User: The target is a CHC2 zinc finger domain-containing protein from Streptosporangiaceae, possibly just one domain of it: MTDNEWETTSFPQYTDQQEAEIIRRSPIVDVARDLGITVADRGDGNFTGVCPWCQPSDFVIYSDEGNWICYGCSESGRDVLILVCKVRELWRADAIQWLEQRLNRQASQ

The starting design is a 78-residue minibinder: NREIERRVRAYMKRMRKADAEEAERLYAKHEAWLRRRLADPEYAPYRSQLRKELEDVVGSKLLAAELLAEFKAGRRPQ

This is the structural model for those sequences.
């Protein structure tokens, strides 16, 4: 068995570069809305909305930085992938697949 | 693999419902578990995924601390 066959048949399908590309191509505000999070533009590149976990309107996306936090419950993440993980309660590989399927749907339009 | 997946999902679910004290205990336990598995030769095939999960967990905690401190100091707009 070659190293390539071992990696493709028995373990995860995404390289670090593939993960970074999927994250880069998945705008966090658009993804948050696809996840069912209502967010509103504050006019400065920040978006605020209802926290999917604790419900107050303390959820903030800093779109220029690509990170997010709920100031009510302190849930946070450095990027859109972590947002998908936490909202959908998905293992990292499944969350990447979810984002990839979203990108593929867009590309087929 | 499935054990890691189940552990990570359980952690996320418990953290969502935890108060501040319980959240600190859960975080410490989960970080320790990930570090033990990273050092375990039996888990060598999963080292990349375990490292990424550890980085996500630690990074999210540090980010939250940074943002909350800046917000309380009035240096972070909403």

Where do they meet?

Model: The binder's first helix lies against target W91 and the stretch around C85 to L90. Its third helix runs from target D16, E19 and R92, past S76, to Y62, I69 and Y71, and its tail reaches target Y62 and E65. All structures and outcomes here are computed, not measured. Each trial is compared with the parent, the best design so far.

User: Does the S48N+Q78Y variant hold onto the target as well as the starting design?

Model: Yes, and it is predicted to hold better, so it becomes the parent. Binder position 48, in the third helix, has no stable contact either way. Tail position 78 brushes target R42 and T48 before and after, trading Y71 for V60. The pose shifts, and binder Y27 gains a hydrogen bond to target K86. Neither edit can be credited alone.

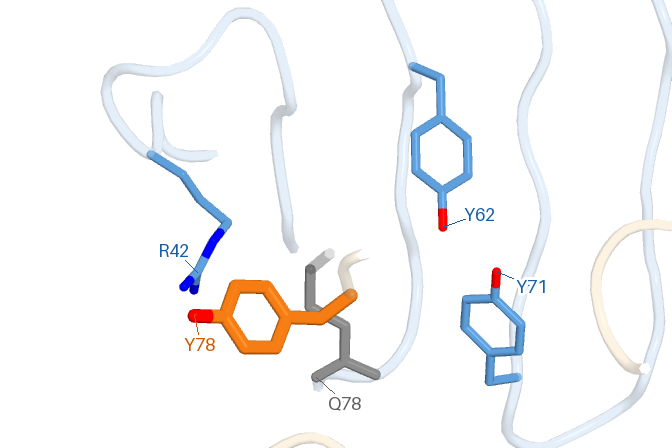
Q78Y near target R42, Y62 and Y71, with the old side chain gray, the new one orange and target residues blue. Here and below, any dashes link polar atoms that lie close in one sampled model; only those that persist from model to model count as bonds in the text.

User: Is G59D+L67F an improvement over the parent?

Model: No, it is a large predicted step backward, and the parent stays. In the third helix, binder D59 forms a salt bridge with target R78, which glycine only grazed. Binder F67 extends leucine's contact with target I69 to Y62, N67 and Y71. Both changes look favorable, so the contacts don't explain the loss.

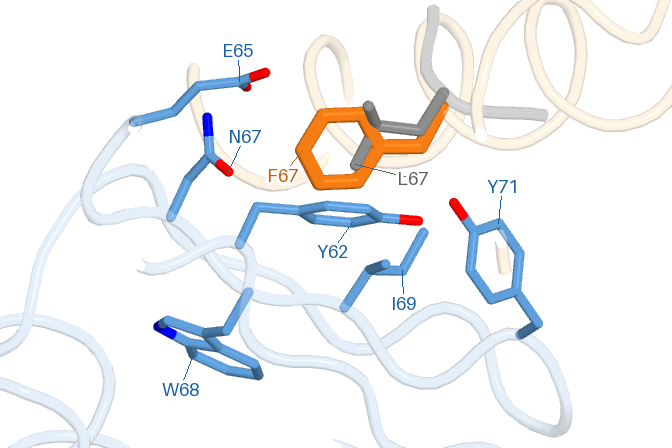
L67F among target Y62, N67, I69 and Y71.

User: Is F71K a stronger binder than the parent?

Model: Yes, it is predicted to be stronger and is carried forward. Near the end of the third helix, lysine rests against target Y71, as phenylalanine did. The pose shifts, bringing binder I4 and E5 against target W91, while binder Y27 loses its hydrogen bond. An aromatic ring seems unnecessary here, and the gain may come from the repositioning.

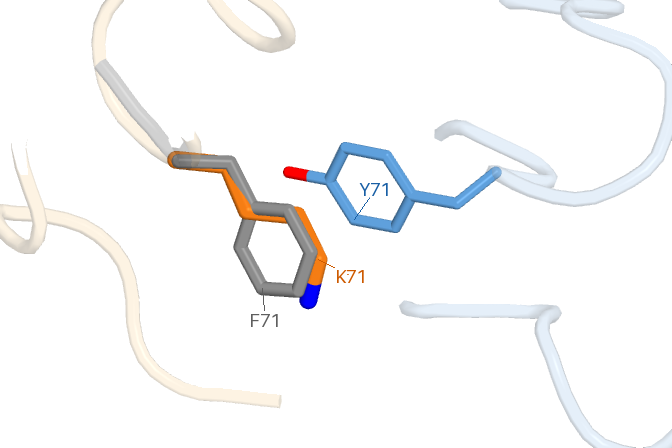
F71K beside target Y71.

User: Does Y27K improve, impair or maintain binding?

Model: It likely impairs the predicted binding and is dropped. In this parent, binder Y27 in the second helix has no lasting target contact, and lysine only skims target S74. The contacts offer little explanation, though tyrosine might support the binder's own fold.

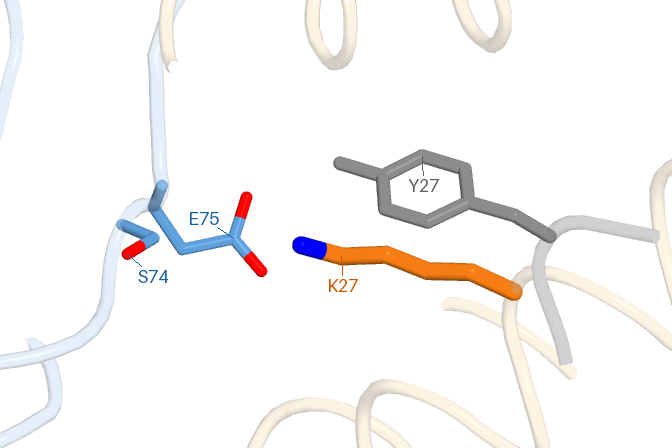
Y27K near target S74 and E75.

User: Is K52S a gain or a loss?

Model: Seemingly a loss in the prediction, so the lysine stays. From the third helix, binder K52 forms salt bridges with target D16 and E19, while lying against the like-charged R92. Serine hydrogen-bonds to that arginine but gives up the bridges, and binder P77 loses target Y62. Reaching the acidic pair probably outweighs the nearby repulsion.

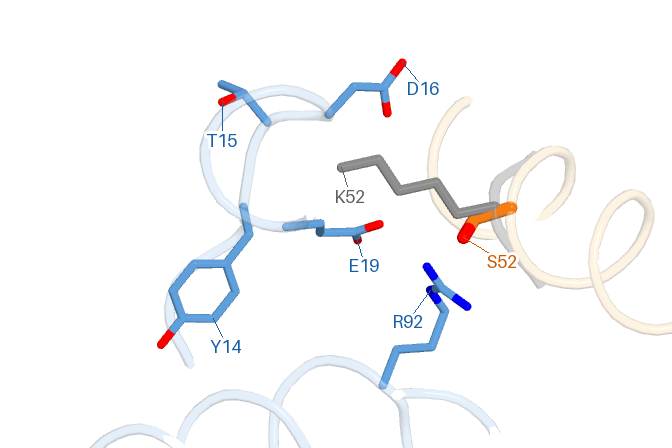
K52S with target D16, E19 and R92.

User: If the binder carried K71R, would its binding get stronger?

Model: Yes, it is expected to, and this becomes the parent. Arginine keeps lysine's contact with target Y71 and adds a salt bridge to target D58. Its longer reach and broad charged tip plausibly let it serve both. In the tail, binder Y78 settles against target V60, while P77 leaves target Y62.

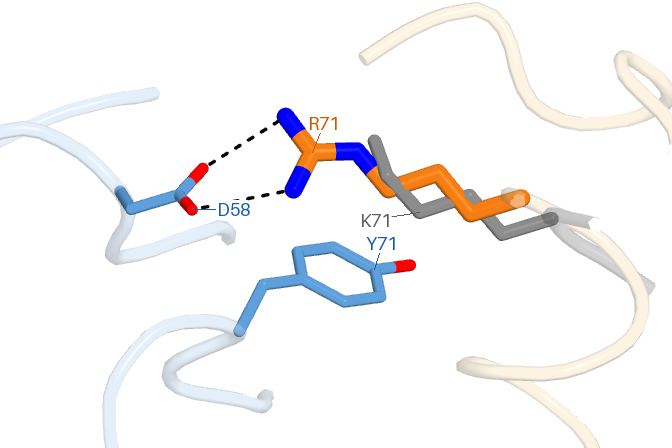
K71R with target D58 and Y71.

User: Does R71H+Y78Q hold on as well as that parent?

Model: No, it is predicted to hold on far less well and is discarded. Histidine still touches target Y71 but loses the bridge to D58. Binder Y78 in this parent covers target R42, D44, N46, T48 and V60, hydrogen-bonding to D44. Glutamine instead hydrogen-bonds to target D58 and, through backbone, to R42, and touches Y71. Either edit, or both, could be responsible.

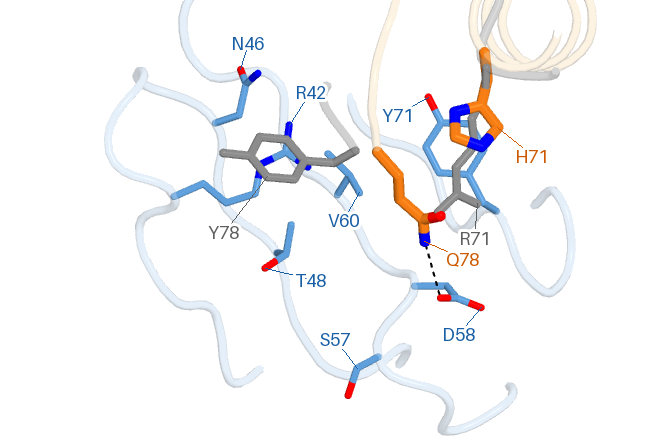
R71H+Y78Q near target R42, N46, T48, D58, V60 and Y71.

User: Is I4W+Y78Q an improvement?

Model: No, the prediction puts it far behind the parent. In the first helix, tryptophan lies against target W91 just as isoleucine did, finding no new partner. Binder Q78 only brushes target R42 and T48, without tyrosine's broad packing or its hydrogen bond to D44. That loss is the visible suspect, but the tryptophan may also contribute.

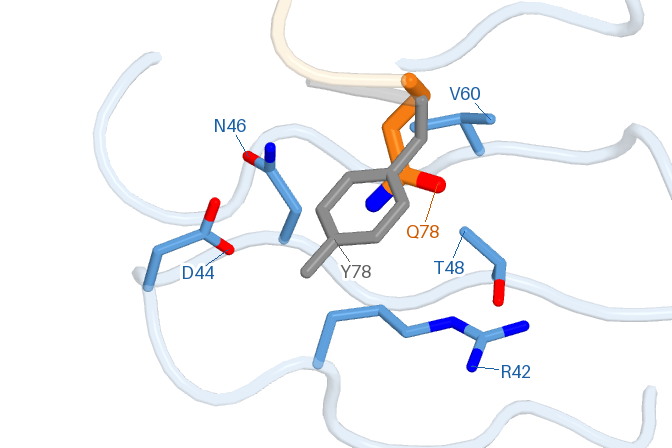
Y78Q near target R42, D44, N46, T48 and V60.

User: Is Y78Q alone a stronger binder?

Model: No, it is predicted to be weaker, and tyrosine stays. Glutamine makes a backbone hydrogen bond with target R42 but leaves the surface the ring covered. A flat ring with a hydroxyl seems to suit this largely polar patch. The drop is smaller than in either paired trial, suggesting that R71H and I4W each added a cost.

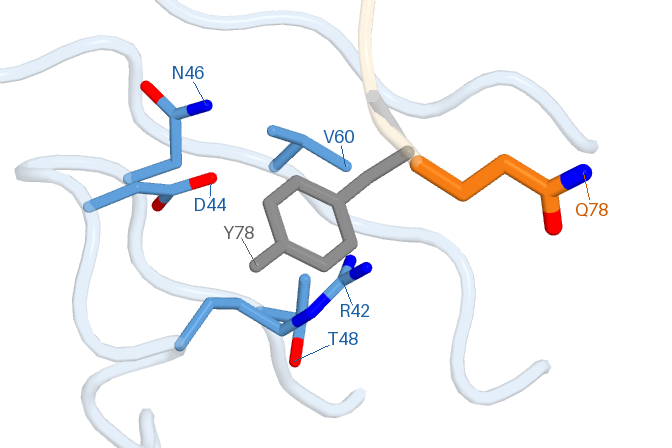
Y78Q with target R42, D44, N46, T48 and V60.

User: What is the estimate for R16V?

Model: It likely impairs binding in the model and is not kept. Binder R16, in the first helix, touches target W53 and forms a salt bridge with target E89. Valine retains the tryptophan contact but has no charge to offer the glutamate, which probably accounts for the decline.

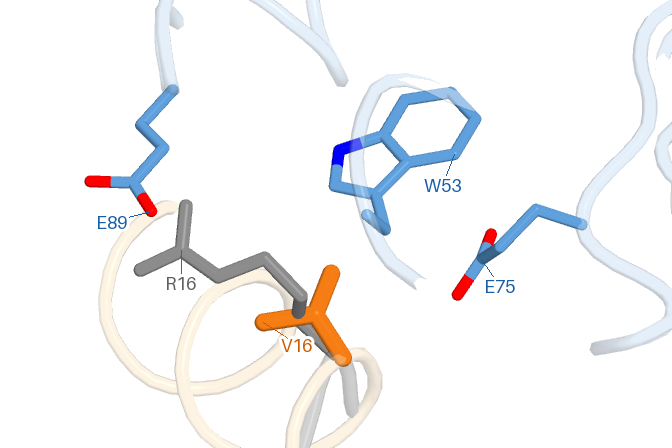
R16V near target W53, E75 and E89.

User: Would you call M12Y+L67F a gain or a loss?

Model: Seemingly a predicted gain, and both edits enter the parent. In the first helix, tyrosine keeps methionine's contacts with target C85, K86 and E89 and adds L90. Binder F67 keeps leucine's contacts with target Y62, I69 and Y71 and adds N67. Binder R9 also reaches target L90, and binder R16 nestles against E89. The rings may fill these surfaces better, though their shares can't be separated here. The result also casts suspicion on G59D in the earlier pairing.

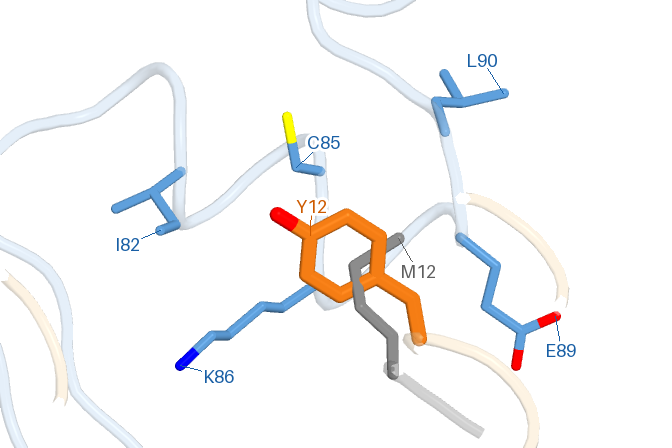
M12Y against target C85, K86, E89 and L90.

User: Would E5M+R71K strengthen binding?

Model: No, predicted binding weakens sharply, and the parent stands. Binder E5, in the first helix, rests on target W91 near the like-charged D94, whereas methionine hardly meets either. Binder K71 keeps target Y71 but loses the D58 bridge. Binder R9 also lets go of target E89 and L90. With changes at both ends of the interface, the blame can't yet be divided.

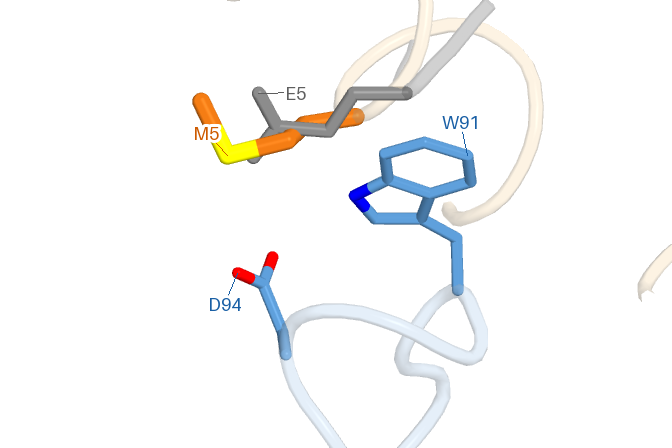
E5M near target W91 and D94.

User: With R71K alone, does the binder hold on as well?

Model: No, it holds on far less well in the prediction, so arginine stays. Lysine again touches target Y71 without bridging to D58, and binder R9, K13 and R16 lose packing around target E89 and L90. This agrees with the earlier gain from K71R and suggests that positive charge needs the right reach and shape here.

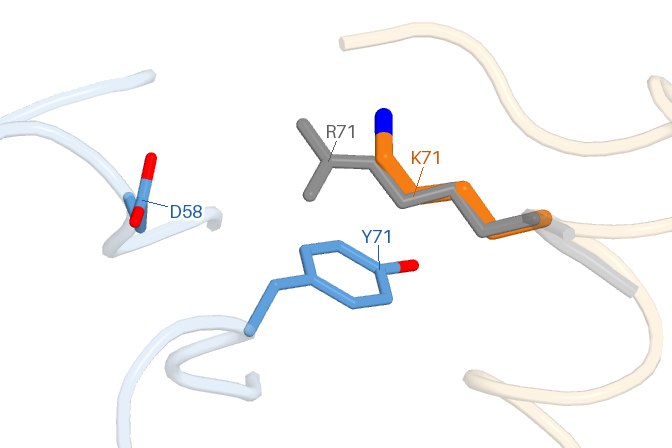
R71K with target D58 and Y71.

User: Does G59D+R71K improve on the parent?

Model: No, it is a large computed step backward. Binder G59 in this parent makes a backbone hydrogen bond with target R78, which aspartate replaces with packing and a salt bridge. Binder K71 again lacks the bridge to target D58. Since R71K alone is already very costly, this shows only that G59D doesn't rescue it.

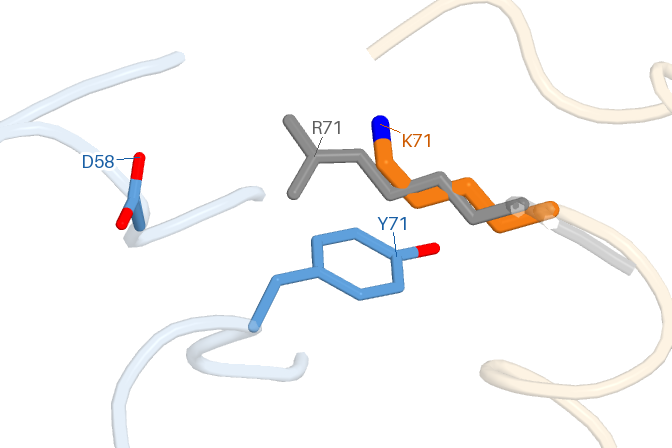
R71K beside target D58 and Y71.

User: Is E5M by itself a stronger binder?

Model: No, it is predicted to be much weaker and is set aside. Methionine removes the like-charge pairing with target D94 but loses glutamate's packing on W91. Binder R9 and R16 also lose packing on target L90 and E89, despite new hydrogen bonds from binder Q49 to target E19 and R92. Glutamate may help seat the first helix, so an apparent repulsion isn't always worth removing.

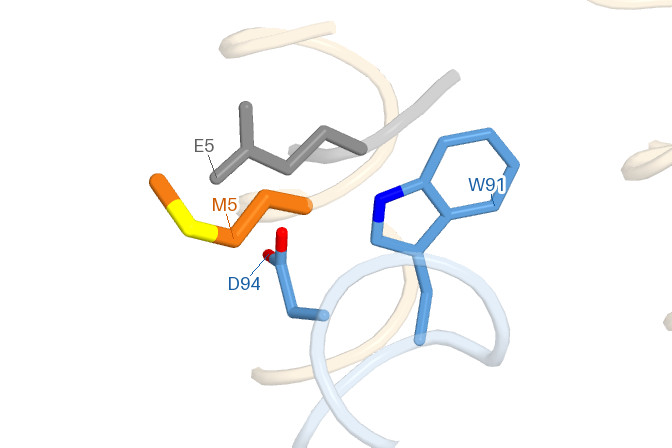
E5M with target W91 and D94.

User: How would Y46F+S60D affect binding?

Model: It likely impairs predicted binding severely, and neither edit is kept. Binder loop position 46 has no persistent contact with either ring. In the third helix, binder S60 hydrogen-bonds to target S76 through both backbone and side chain. Aspartate keeps the backbone bond but trades the other for a salt bridge with target K86. A small hydroxyl may fit better here, although an effect of Y46F can't be excluded.

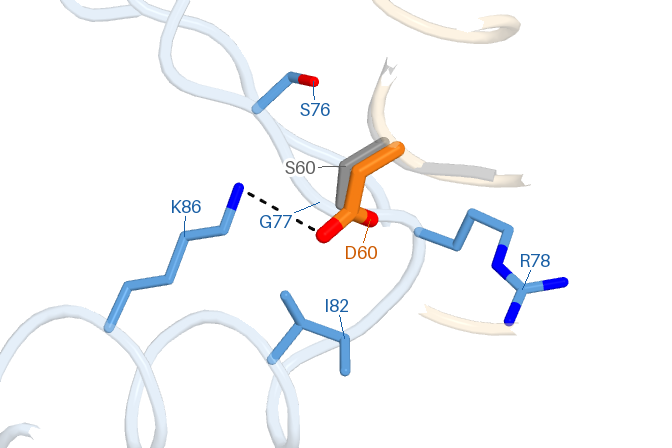
S60D near target S76, G77, R78 and K86.

User: On the current parent, is R71H+Y78Q a gain or a loss?

Model: Seemingly a large loss, as predicted before, so the parent is unchanged. Histidine keeps target Y71 and forfeits the D58 bridge. Glutamine touches target R42 and N46 but loses tyrosine's contacts with D44 and T48. The rings at binder positions 12 and 67 apparently can't compensate.

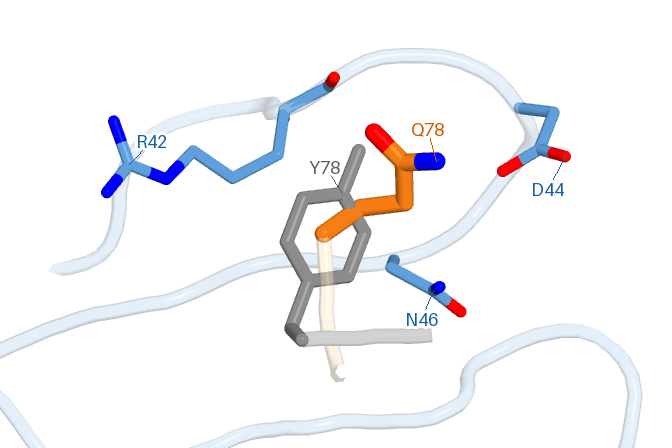
Y78Q near target R42, D44 and N46, with the old binder laid onto the new pose.

User: If the binder carried Y12M, would it bind more strongly?

Model: No, binding is expected to weaken, and tyrosine stays. Both side chains touch target C85, K86, E89 and L90, but with methionine, binder R9 loses target L90, and binder E53 and D56 lose packing on target R92. With binder F67 unchanged, this isolates a benefit from tyrosine, perhaps because its rigid ring steadies neighboring contacts.

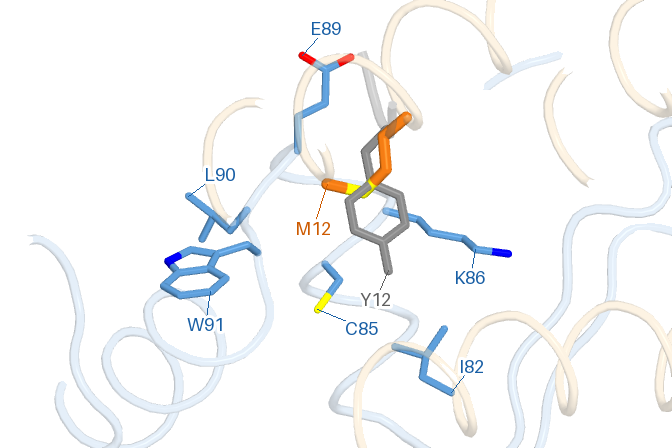
Y12M with target C85, K86, E89 and L90.

User: Does G59D alone hold on as well as the parent?

Model: No, its predicted hold is far weaker, and glycine stays. Aspartate leans on target R78 with neither a salt bridge nor glycine's backbone hydrogen bond, and binder R9 and R16 lose packing. Every variant with G59D fares much worse, bridge or no bridge, suggesting that the helix needs to approach closely here.

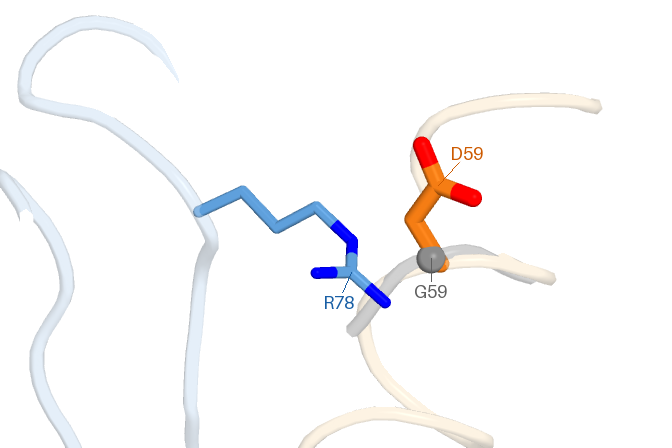
G59D beside target R78.

User: Which design comes out best?

Model: The one from the M12Y+L67F trial, predicted to be far better than the start, with a confidently modelled interface. Overall it carries M12Y+S48N+L67F+F71R+Q78Y: NREIERRVRAYYKRMRKADAEEAERLYAKHEAWLRRRLADPEYAPYRNQLRKELEDVVGSKLLAAEFLAERKAGRRPY

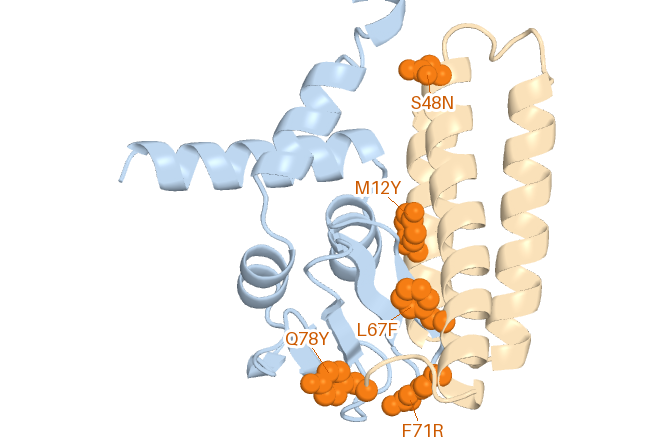
The whole final complex, with the target pale blue, the binder pale orange and the side chains that differ from the start as orange spheres.

User: What does this target want from a binder?

Model: In the binder's first helix, the predictions favor E5 against target W91, tyrosine at 12 over target C85, K86, E89 and L90, and arginine at 16 to pair with target E89. In the third helix, they favor lysine at 52 for target D16 and E19, glycine at 59 beside target R78, and arginine at 71 spanning target D58 and Y71. In the tail, they favor tyrosine at 78, covering target R42 and hydrogen-bonding to D44.

Binder S60 at target S76 and binder F67 among target Y62, I69 and Y71 belong to the best design, but neither is tested alone, and nor is binder N48. The predictions argue against aspartate at binder 59, methionine at 5, lysine at 27, and replacing the residues at 16, 52, 71 or 78 with ones that lose their polar partners. They also discourage adding a salt bridge or removing a like-charge pair at the expense of close fit.